# Editing a nanobody against an NADPH-dependent FMN reductase

The starting design is a nanobody that lies across a helix, a strand and adjoining loops of an NADPH-dependent FMN reductase from Bacillales. All structures and binding effects described here are computed, not measured.

Target sequence: MTDILLISGSPSAFSRSDIVLSYIGMLLEESGRSFDIVSVRDFPAEVLAQGLFQHQSISEFSKKVAEAEKIVIASPVYKASYTGVLKALLDLLPQEAFLDKPLLPVAVGGTVFHLLSIEYSFKPLFSSLGCTSILKGVYAVDSQIHKVDGITDSALAERISGEVNKLLSV

Starting nanobody: DVQLVESGGGLVQPGGSLRLSCAASESISNILLLAWYRQGPGEQRELVAVIDNRGVTKYADSVKGRFTISRDNAKNMVYLLMSNLRPEDTAVYYCNRQVNTPWGQGTQVTVSS

Numbering runs sequentially along each chain, without an antibody scheme. CDR1 spans the target's helix around S22 and its strand at F35 and I37. CDR2 surrounds target F14 and forms salt bridges with target R41 and D42. CDR3 follows the helix to target E29, while the framework meets the target loop at V148.

## The helix and neighbouring strand

Round 1 tests N53A/V99I, and predicted affinity falls. In CDR2, alanine gives up a marginal contact with target I37. In CDR3, the larger isoleucine keeps valine's contacts with target S22 and Y23 and also reaches M26. These contacts do not explain the decline, and neither edit is isolated.

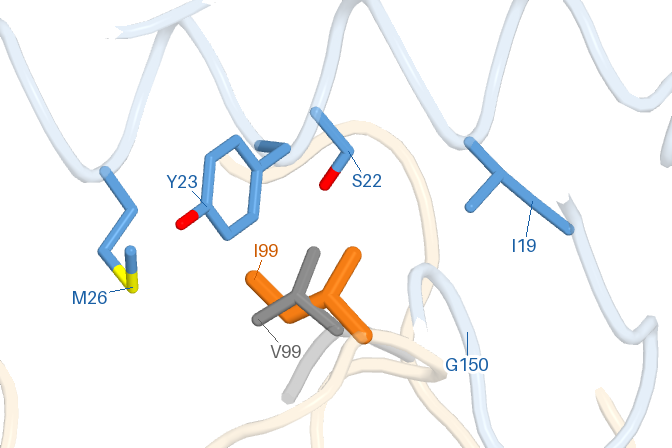
V99I near target S22, Y23 and M26, with the old side chain gray, the new one orange and target residues blue. Only one of the repeated predictions is pictured each time, with dashes for its possible hydrogen bonds; only those that persist from model to model count as bonds in the text.

In round 2, N30Y underperforms the starting design in silico. This CDR1 asparagine rests against target F35 and hydrogen-bonds to its backbone. Tyrosine stays against F35 but loses the bond, and its bulk may suit this site less well than a compact amide.

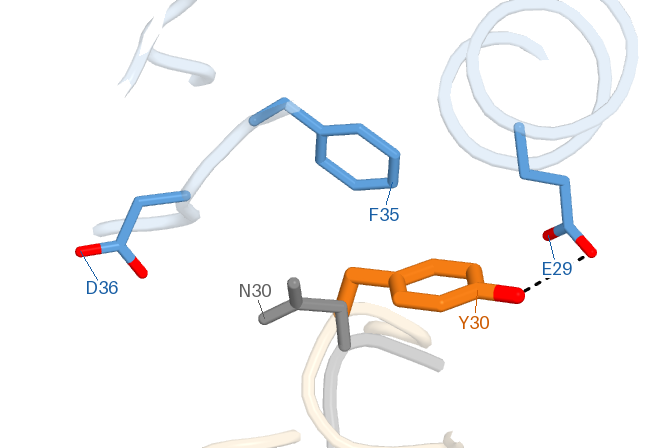
N30Y beside target E29, F35 and D36.

Round 3 introduces V50I/R97Y, and predicted affinity falls sharply. Binder position 50 contacts target F14 either way. In CDR3, tyrosine retains arginine's contact with target M26 but cannot replace its salt bridge to E29, which now has the binder's acidic E26 nearby. Poorer charge pairing is a plausible cause, though V50I may contribute.

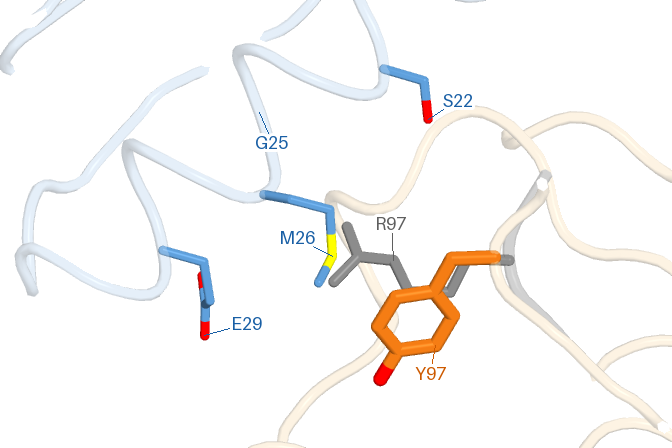
R97Y beside target S22, M26 and E29.

## Around target F14 and R41

With D52H in round 4, predicted affinity is lower. The CDR2 aspartate lies against target F14 and pairs with R41, whereas histidine only grazes target D18. Binder Y37 also loses its hydrogen bond to the target V148 backbone. In this pose, a small acid appears to fit better than a mostly neutral ring.

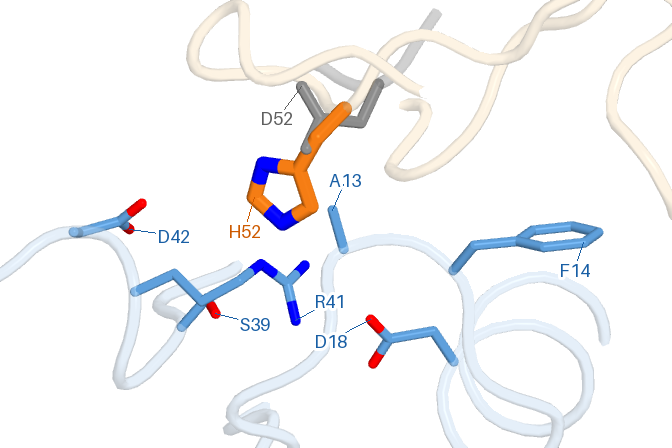
D52H with target F14, D18 and R41.

Round 5, V56E/T57A, leaves predicted affinity about level. Binder position 56 trades contact with target F14 for A13, and position 57 remains peripheral. This edge of CDR2 seems tolerant, but the starting design remains the running best.

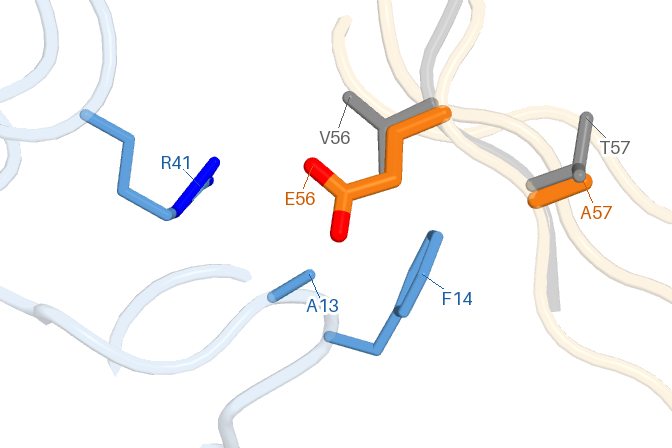
V56E/T57A near target A13, F14 and R41.

In round 6, L33F outperforms the running best in silico and is carried forward. The CDR1 phenylalanine keeps leucine's contacts with target F14, I19 and S22 and adds D18, suggesting that the ring covers the helix surface more fully. Elsewhere, binder L47 gains contact with target V148, while binder Q98 loses target I19.

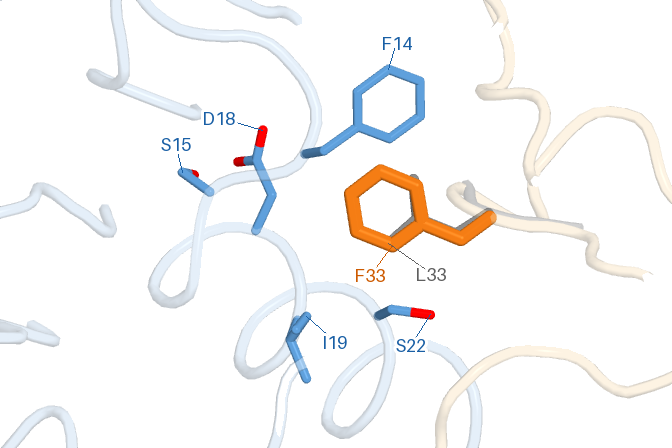
L33F among target F14, D18, I19 and S22.

## The strand edge and flanking charges

Round 7 applies N30Y to the L33F design, and predicted affinity falls. Tyrosine again touches target F35 without asparagine's bond to the backbone. A new hydrogen bond from binder R54 to the target I37 backbone apparently does not compensate.

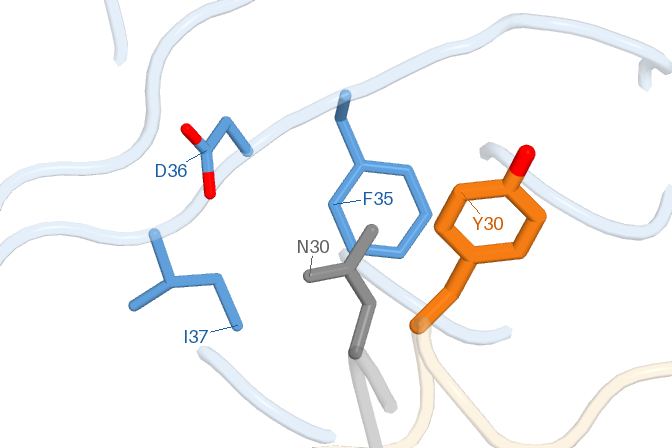
N30Y alongside target F35, D36 and I37.

For D52S/R54P in round 8, predicted affinity is far lower. The edits remove the side chains that pair with target R41 and D42, and proline also constrains the CDR2 backbone. Either edit could be responsible. The complex cannot be modelled reliably, so its new contacts are unknown.

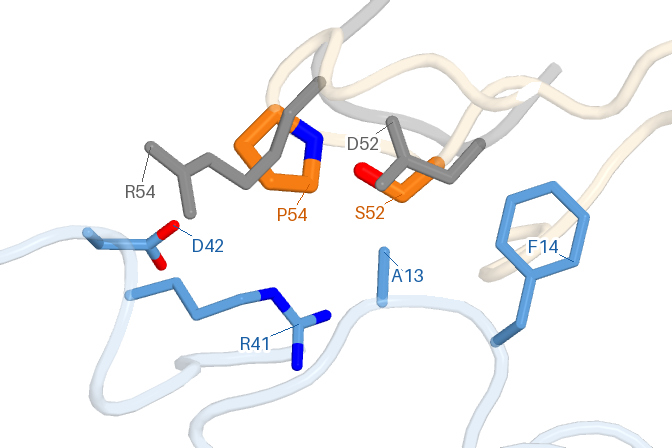
D52S/R54P with target F14, R41 and D42.

Round 9 tests R97V/N100Y, which underperforms by a wide margin in silico. Valine loses arginine's contacts with target M26 and E29 and only skims S22. Tyrosine exchanges asparagine's hydrogen bond to the target I151 backbone for contacts with S22, Y23, M26 and G150, while binder V99 moves off the helix. The new packing seems a poor substitute for the polar links, although the edits cannot be separated.

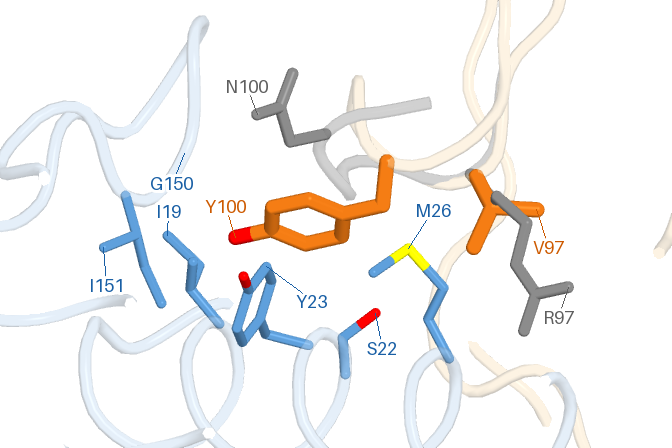
R97V/N100Y near target S22, Y23, M26 and I151, with the old binder overlaid on the new pose.

Predicted affinity rises with N53F/Q98G in round 10, and both edits join the running best. Phenylalanine lies against target I37 and S39, where asparagine hardly reached the strand. Glycine gives up glutamine's hydrogen bond to the target K147 backbone and makes only faint contact with D149 and G150. Better strand coverage could explain the gain, as could a more flexible CDR3.

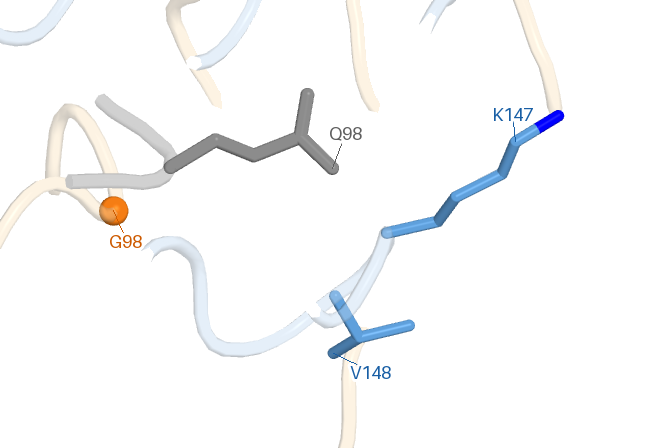
Q98G near target K147 and V148.

Round 11 makes the single edit R97L, and predicted affinity falls steeply. Leucine loses both the contact with target M26 and the salt bridge to E29, merely brushing S22. Together with the tyrosine and valine variants, this suggests that the site favors arginine's combination of reach and positive charge.

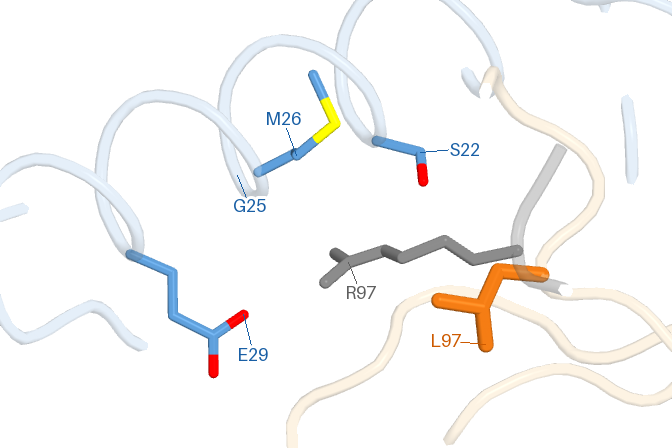
R97L beside target S22, M26 and E29.

## CDR1 and CDR2 along the target strand

In round 12, F53M/G98Q gives higher predicted affinity and becomes the running best. The nanobody settles into a different position. Flexible methionine contacts target F35 instead of I37 and S39, and the restored Q98 makes a backbone hydrogen bond with target S22. Binder L32 gains contact with target F35 as binder N30 loses its hold on the strand, and framework R45 and L47 reach target V148 and F14, respectively. The benefit may come from this wider rearrangement.

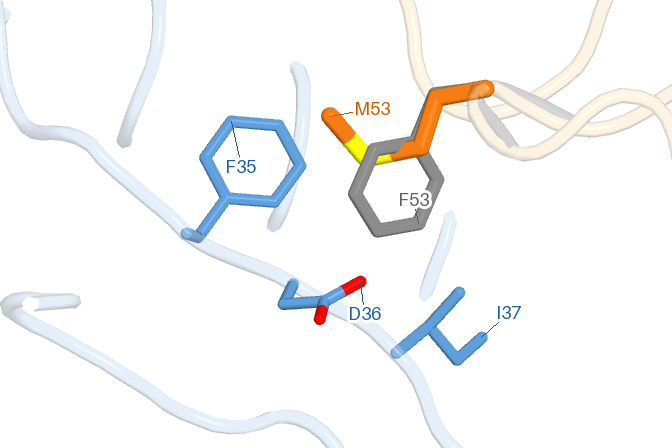
F53M along target F35, D36 and I37, with the old binder overlaid on the new pose.

Round 13 tries N30Y in this setting, and predicted affinity is lower. Both side chains make only glancing contact with target E29 and F35, so the contacts offer no explanation. A lost hydrogen bond therefore cannot account for every N30Y result.

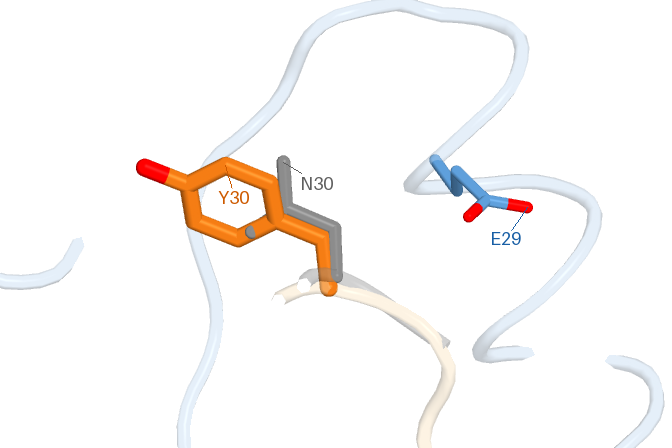
N30Y near target E29.

D52N/K58E in round 14 leaves predicted affinity essentially unchanged and is not carried forward. Binder position 52 is now marginal, just reaching target I37 with either side chain. At binder position 58, glutamate keeps the contacts with target A13 and F14, loses a hydrogen bond to the A13 backbone, and pairs with R41 instead of D18. Binder R54 also switches partners, from target D42 to D36. These exchanges may roughly cancel.

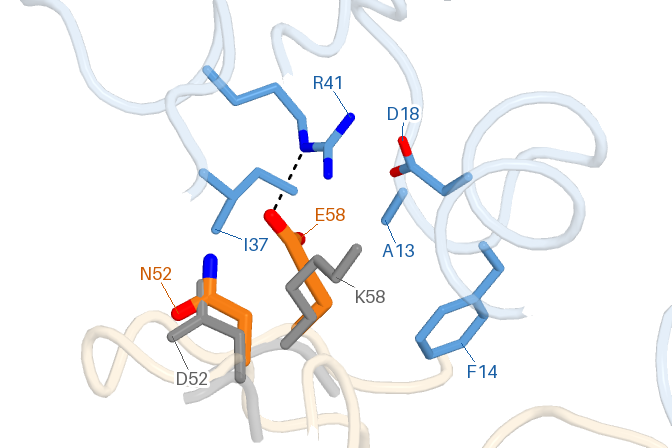
D52N/K58E among target A13, F14, D18, I37 and R41.

Round 15 tests R54K, and predicted affinity is much lower. Lysine preserves the salt bridge with target D42 but loses arginine's contact with I37 and the hydrogen bond to its backbone. The nanobody moves, and its R45 and L47 lose their contacts with target V148 and F14. Charge alone appears insufficient here, perhaps because arginine's broad guanidinium group can serve several partners at once.

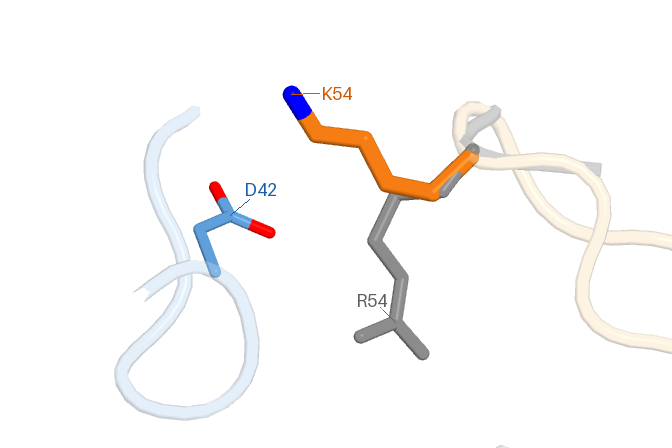
R54K near target D42, with the old binder overlaid on the new pose.

## The interface as a whole

The best design comes from round 12. It differs from the start by L33F/N53M, has far higher predicted affinity, and its interface is modelled with confidence.

Final nanobody: DVQLVESGGGLVQPGGSLRLSCAASESISNILFLAWYRQGPGEQRELVAVIDMRGVTKYADSVKGRFTISRDNAKNMVYLLMSNLRPEDTAVYYCNRQVNTPWGQGTQVTVSS

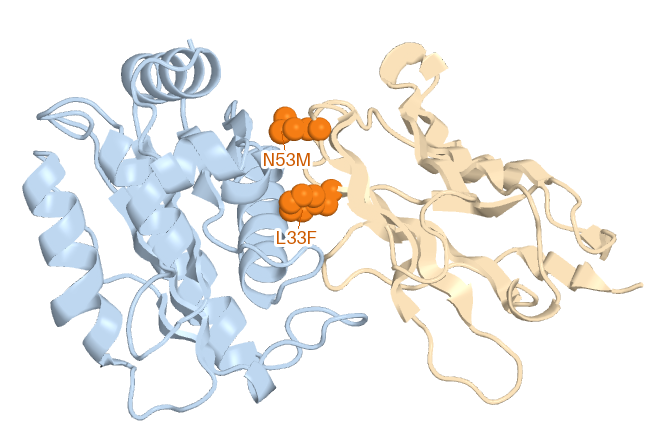
The final complex, with the target pale blue, the binder pale orange and the L33F/N53M side chains as orange spheres.

The predictions favor a hydrophobic centre flanked by arginines. On the binder, aromatic F33 and compact V99 cover the target helix, while L32 and flexible M53 meet target F35. Binder L47 and V50 offer nonpolar surface to target F14, and framework Y37, R45 and W103 gather around target V148. At the flanks, binder R97 pairs with target E29, and binder R54 engages target D42 and the I37 backbone.

The predictions disfavor replacing either arginine, even with lysine at 54, and placing tyrosine at binder position 30 or histidine at 52. Binder positions 56 to 58 appear more permissive, at least in the combinations tested.